Biochemist: The target is a cysteine desulfurase from Lapidilactobacillus.

Its sequence is: MAKDEVKVLGDERVFKISSKIKKYALLDVGFVKSNRGRFQLERPLNGETPYGASYKLKVTIGEDLDTLKMAVTDPSGLKAVNIFKDEKNVSVVEQFNFQIENLVERDILVVAPA

The starting minibinder is: NPPGETRAERIARVDRELEERLEEVAEQFRKYHKEGDEKKMEEALNEFFPFILEKVKESGKEEFKFDYALEANFARQEVQN

The predicted pose of the binder on its target:
Amino acid sequence: MAKDEVKVLGDERVFKISSKIKKYALLDVGFVKSNRGRFQLERPLNGETPYGASYKLKVTIGEDLDTLKMAVTDPSGLKAVNIFKDEKNVSVVEQFNFQIENLVERDILVVAPA
Amino acid sequence: NPPGETRAERIARVDRELEERLEEVAEQFRKYHKEGDEKKMEEALNEFFPFILEKVKESGKEEFKFDYALEANFARQEVQN
Repeated sequence: MAKDEVKVLGDERVFKISSKIKKYALLDVGFVKSNRGRFQLERPLNGETPYGASYKLKVTIGEDLDTLKMAVTDPSGLKAVNIFKDEKNVSVVEQFNFQIENLVERDILVVAPA
Repeated sequence: NPPGETRAERIARVDRELEERLEEVAEQFRKYHKEGDEKKMEEALNEFFPFILEKVKESGKEEFKFDYALEANFARQEVQN
């Protein structure tokens, strides 16, 4: 798979860096530039629950805007999890899709069916 | 820690150690994927996470957790594609 493309565990879609991507758009959406120059985004996918820790969406785009990595992890931020295989995760999946739609609207990502 | 190591030198050493171990883990993923052994790939990944946490503690560099966990998950997904 090309370095500007990624699949998320359990998702059939391919996510790709938009040809329209700009560094200022990344910062506007909430990406933070790391000490190594990568643009990083971390968002909780159901962070309003009063008793549960949230899954995390993590996105990294390389300094040259040509490398994409993305995962949904458990609350620790370490292990990628398949949120799509369990019907109890319907709200988490909806929040994941909302975040993807926001990134597409801002010309950061494009989505293709597998 | 090596005697006389500065904080900057410790961070650089830990970064190099994490990158070297990640490369070894990525090679294990390619091997186990070719063998069809998903369980061994999962075990290799799960062994790397405690190593990341140990090195974050050693260096004080929390961003290594974000970076190396994501890199490891991506490396596993990459061999499956």

Structural biologist: All the structures and outcomes we discuss are model predictions, and none comes from an experiment.

Biochemist: What happens when the binder's Tyr68 goes to Lys?

Structural biologist: The design scores below the starting sequence, which remains our reference, meaning the best design so far. Tyr68 only grazes target Arg36, and lysine finds no lasting partner. Binder Phe66 and Leu70 pick up packing, while Glu63 stops resting on target Asn35. A positive charge near Arg36 may be unwelcome.

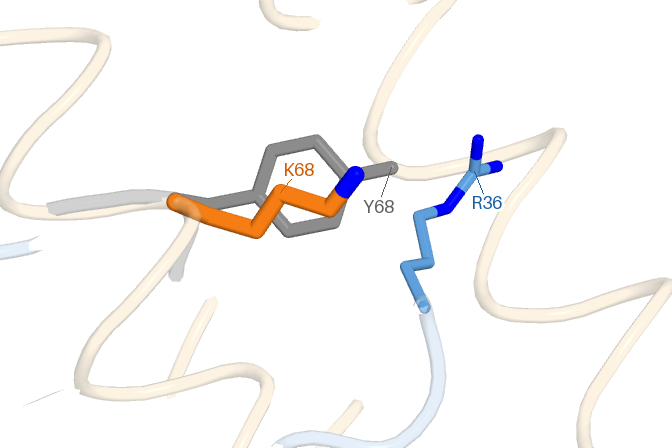
Tyr68 to Lys near target Arg36, with the old side chain gray, the new one orange and the target blue. These views use one predicted model apiece and draw its polar contacts as dashes; a bond that most other predictions lack is treated as absent in the text.

Biochemist: What about Phe66 to Asn, Leu70 to Gly and Phe74 to Pro together?

Structural biologist: The modelled interaction gets much weaker. In the reference, these third-helix residues cover the target's Gln40 to Glu42, Lys58, Lys69 and Val6, but the variant cannot be placed reliably. It loses hydrophobic bulk, and glycine and proline tend to destabilize helices, though the effects cannot be separated.

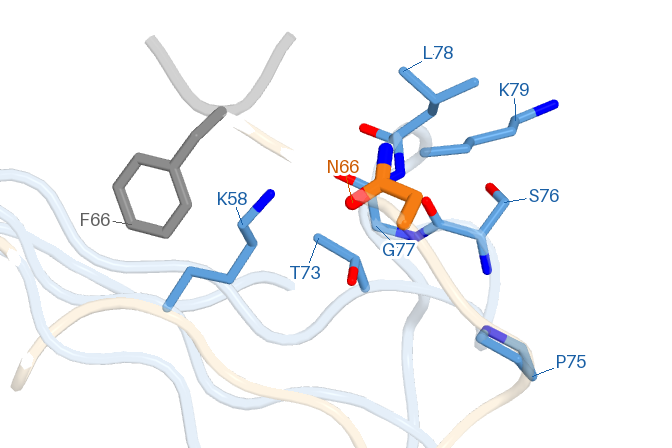
Phe66 to Asn, overlaid on the reference pose, with target residues including Lys58, Thr73 and Leu78.

Biochemist: And Phe49 to Gln, in the binder's second helix?

Structural biologist: That is predicted to impair binding. Phe49 lies against Leu78 and Lys79 in a target loop, and with glutamine the pose becomes uncertain. A polar amide is probably a poor match for leucine and the hydrocarbon stem of lysine.

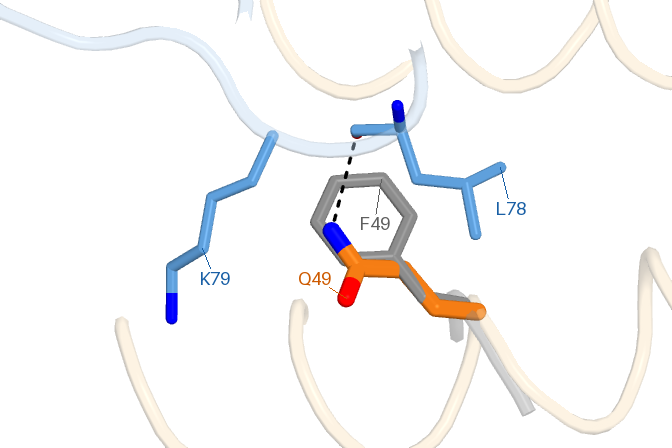
Phe49 to Gln beside target Leu78 and Lys79.

Biochemist: How does Glu63 to Asn fare?

Structural biologist: It scores about level with the reference and is not kept. This third-helix glutamate touches and hydrogen-bonds to target Asn35, whereas asparagine bonds to target Gln40. One polar contact may simply make up for another.

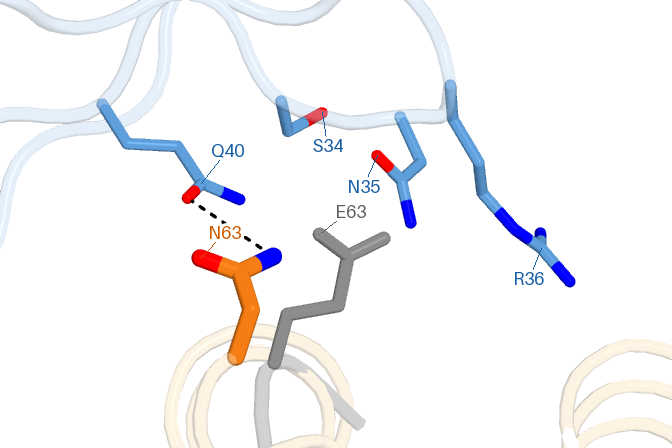
Glu63 to Asn with target Ser34, Asn35, Arg36 and Gln40.

Biochemist: What does Arg76 to Met do, further along that helix?

Structural biologist: It is superior by the score and becomes the reference. Neither side chain holds a contact with the target, so the contacts do not explain the gain.

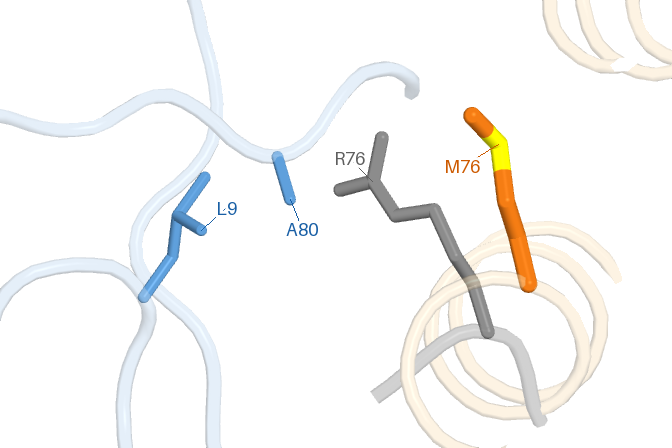
Arg76 to Met with target Leu9 and Ala80.

Biochemist: And Glu19 to Ala, in the binder's first helix?

Structural biologist: Predicted binding is essentially unchanged, so Glu19 stays. That fits a position where neither residue engages the target consistently.

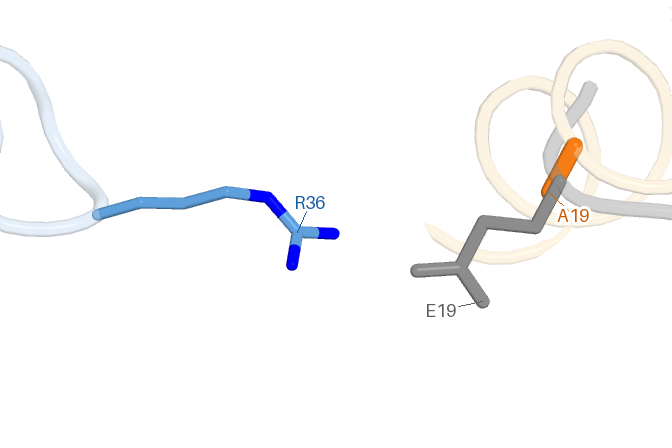
Glu19 to Ala with target Arg36.

Biochemist: What comes of Phe49 to Tyr?

Structural biologist: The design scores far below the reference. The ring still sits against target Leu78 and Lys79, but binder Asn73 loses its hydrogen bond to the backbone of target Ala80. The added hydroxyl may be hard to accommodate. Together with the glutamine result, this suggests that the site dislikes polar groups.

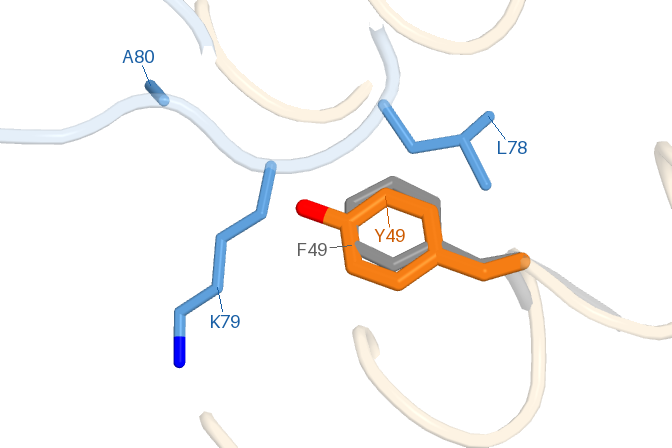
Phe49 to Tyr with target Leu78, Lys79 and Ala80.

Biochemist: Suppose a design combines Asp67 to Glu, Asn73 to Trp and Phe74 to Asn?

Structural biologist: It is far inferior by the score, and no dependable pose emerges. In the reference, Asp67 pairs with target Arg38 and bonds to Gln40, Asn73 bonds to the target backbone at Leu78 and Ala80, and Phe74 covers target Val6, Lys69 and Met70. Crowding the loop or uncovering that patch could hurt, but no substitution is isolated.

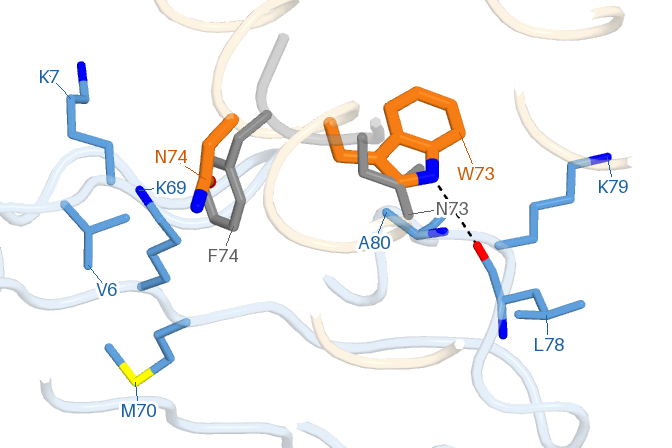
Asn73 to Trp and Phe74 to Asn, with target residues including Val6, Lys69, Leu78 and Ala80.

Biochemist: How about Leu53 to Ser, in the second helix?

Structural biologist: The modelled interaction gets weaker. Leu53 leans on target Leu78, and serine gives up that contact, presumably because it is too short and polar to pack against a leucine.

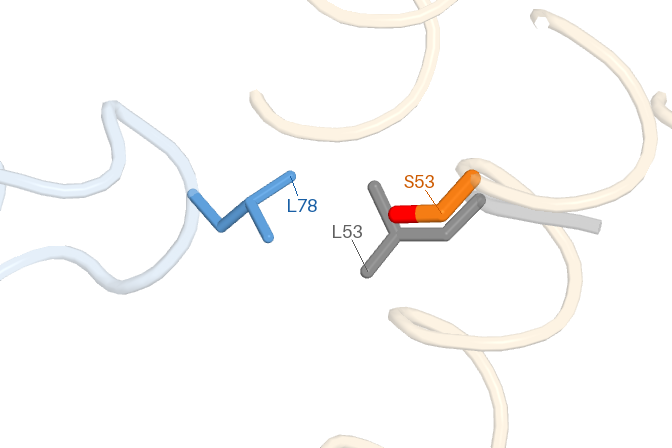
Leu53 to Ser near target Leu78.

Biochemist: What of Phe49 to Ile, Glu71 to Tyr and Phe74 to Trp?

Structural biologist: Together they are predicted to impair binding severely, leaving the binder's placement in doubt. Tyrosine cannot replace the salt bridge from Glu71 to target Lys69, and both phenylalanine packing sites change shape. Hydrophobicity alone seems insufficient, though any of the three could be responsible.

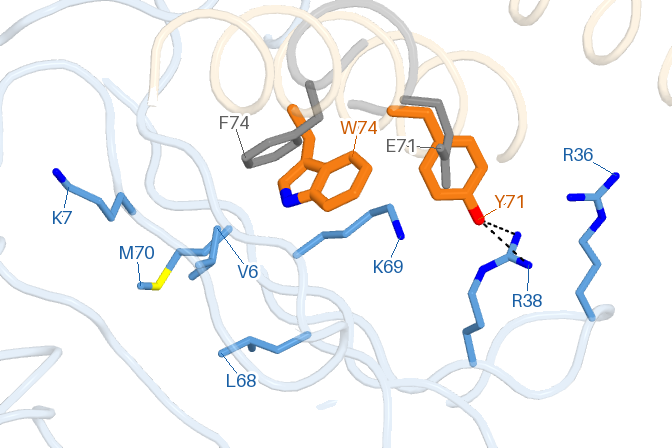
Phe74 to Trp and Glu71 to Tyr, with target residues including Val6, Arg38 and Lys69.

Biochemist: And Phe49 to Tyr with Phe66 to Gln and Asp67 to Glu?

Structural biologist: That scores far below the reference, without a trustworthy pose. Tyr49 is very costly on its own, so it could account for the drop. We cannot tell what is added by removing the ring on target Gln40 and Lys58, or by lengthening the acid at target Arg38.

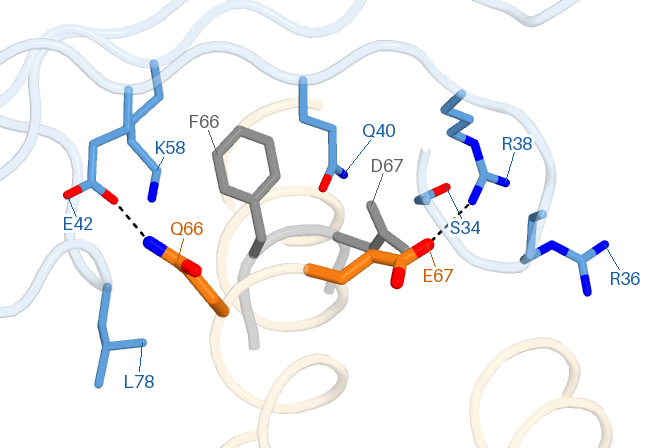
Phe66 to Gln and Asp67 to Glu, with target residues including Arg38, Gln40 and Lys58.

Biochemist: What does Phe66 to Met do alone?

Structural biologist: It is inferior by the score. Methionine still meets target Gln40 and Lys58 and also reaches Val59, but binder Leu70 comes off target Lys69. A flat, rigid ring may seat the helix on these strands better than a flexible chain does.

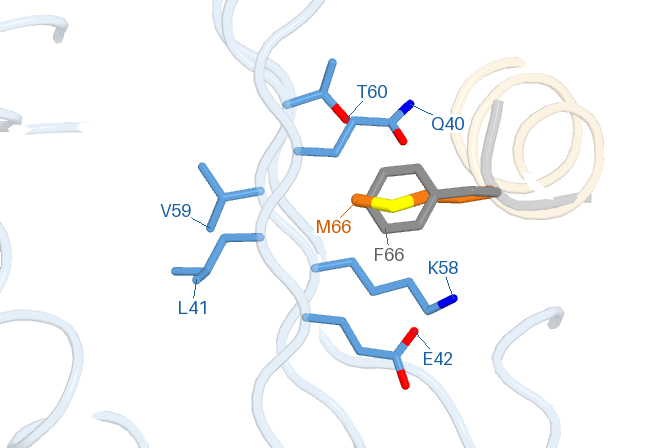
Phe66 to Met, with target residues including Gln40, Lys58 and Val59.

Biochemist: And Phe74 to Met?

Structural biologist: This is predicted to improve binding and is carried forward. Methionine keeps the packing on target Val6 and Lys69 but lets go of Met70. Meanwhile binder Leu70 settles on target Met70 and Ala71, and binder Gln77 bonds to the backbone of target Lys7. The slimmer side chain may let its neighbours fit more closely.

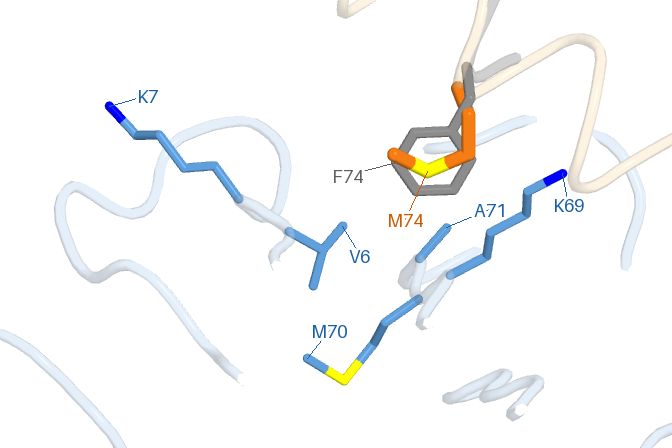
Phe74 to Met with target Val6, Lys7, Lys69, Met70 and Ala71.

Biochemist: How do Lys39 to Glu, Asn46 to Asp and Lys61 to Ser fare together?

Structural biologist: The modelled interaction gets stronger, and all three enter the reference. In the second helix, Asp46 turns a hydrogen bond with target Lys79 into a salt bridge, while position 39 has no regular partner before or after. Loop residue Lys61 only brushes target Asn35, and serine holds no contact. Binder Glu63 also gains a bond to the backbone of target Arg36. A more negative binder plausibly suits this basic surface, but the credit belongs to the set.

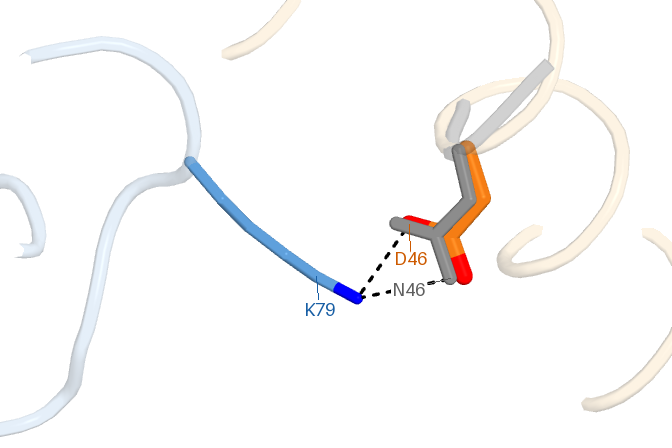
Asn46 to Asp beside target Lys79.

Biochemist: What about Phe66 to Arg, Asp67 to Leu and Met74 to Arg?

Structural biologist: The design is far inferior by the score, and its pose is unresolved. Leucine cannot reproduce the salt bridges from Asp67 to target Arg36 and Arg38. The arginines replace packing residues beside target Lys58 and Lys69, so repulsion probably contributes too.

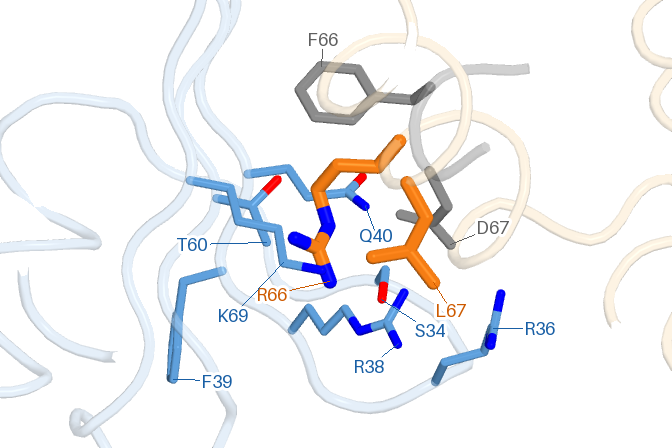
Phe66 to Arg and Asp67 to Leu, overlaid on the reference pose, with target residues including Arg36, Arg38 and Gln40.

Biochemist: And Leu45 to Trp, Asp67 to Glu and Asn73 to Asp?

Structural biologist: This design scores above the reference and replaces it. Leu45, in the second helix, hardly reaches target Lys79, whereas tryptophan lies across Lys79 and Ala80. Glu67 keeps the links to target Arg36, Arg38 and Gln40. Asp73 retains its packing and its bond to the backbone of target Ala80, but loses the bond to Leu78.

Elsewhere, binder Phe66 and Gln77 gain contacts, while Glu63 and Lys65 lose bonds to the target backbone. The larger ring may help, but its effect is not isolated. Notice that Glu67 also appears in two much poorer designs, so a losing combination does not condemn each of its members.

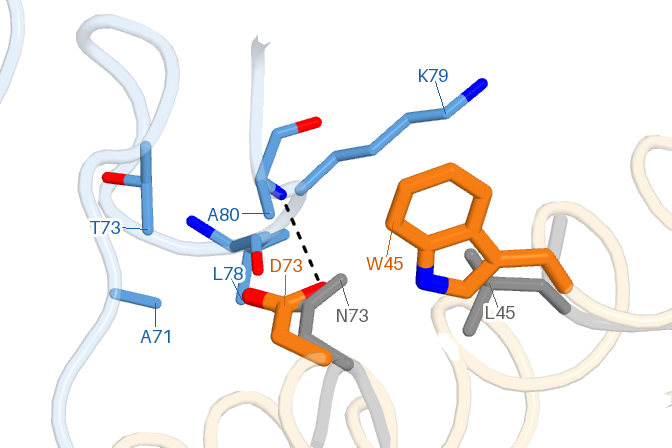
Asn73 to Asp and Leu45 to Trp, with target residues including Leu78, Lys79 and Ala80.

Biochemist: What happens with Glu67 to Arg?

Structural biologist: The modelled interaction becomes much weaker, with no credible pose. An acid paired with target Arg36 and Arg38 gives way to another positive charge, which most likely turns attraction into repulsion.

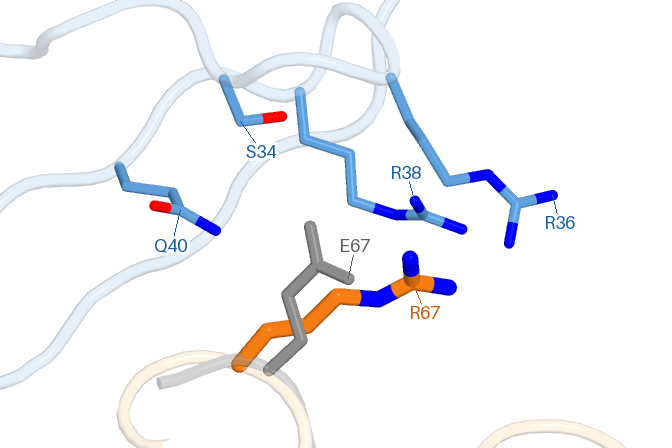
Glu67 to Arg with target Ser34, Arg36, Arg38 and Gln40.

Biochemist: Which design is best overall?

Structural biologist: The one carrying Glu39, Trp45, Asp46, Ser61, Glu67, Asp73, Met74 and Met76. It scores far above the start, and its interface is predicted with confidence.

Its sequence is: NPPGETRAERIARVDRELEERLEEVAEQFRKYHKEGDEEKMEEAWDEFFPFILEKVKESGSEEFKFEYALEADMAMQEVQN

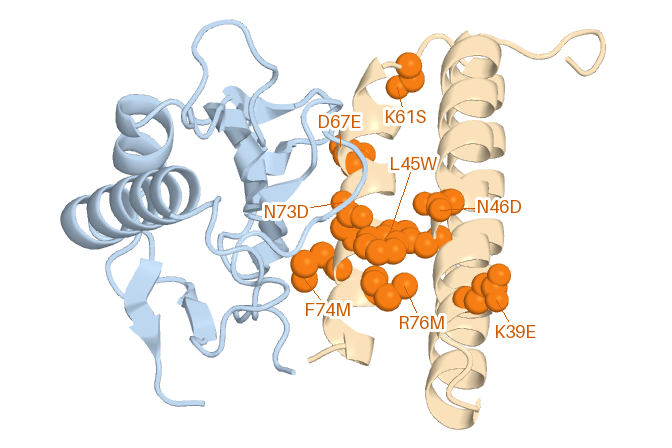
The whole final complex, with the target pale blue, the binder pale orange and side chains that differ from the start as orange spheres.

Biochemist: So what does this target want from a binder?

Structural biologist: The predictions favor acids facing its basic residues. Binder Glu67 pairs with target Arg36 and Arg38, Asp15 with Arg36, Glu71 with Lys69, and Glu42 and Asp46 with Lys79.

They also favor well-fitted nonpolar side chains. Against the target loop from Leu78 to Ala80, that means binder Phe49, leucine rather than serine at 53, and possibly Trp45, with a small hydrogen-bonding residue at 73. Across the target's strands and amino-terminal segment, it means binder Phe66, Leu70 and Met74, with Gln77 bonding to the target backbone. Shape matters locally, since methionine scores above phenylalanine at 74 but below it at 66.

The predictions argue against positive charge at binder positions 67 and 68, polar groups at 49 and 53, and stripping several packing residues from the third helix at once.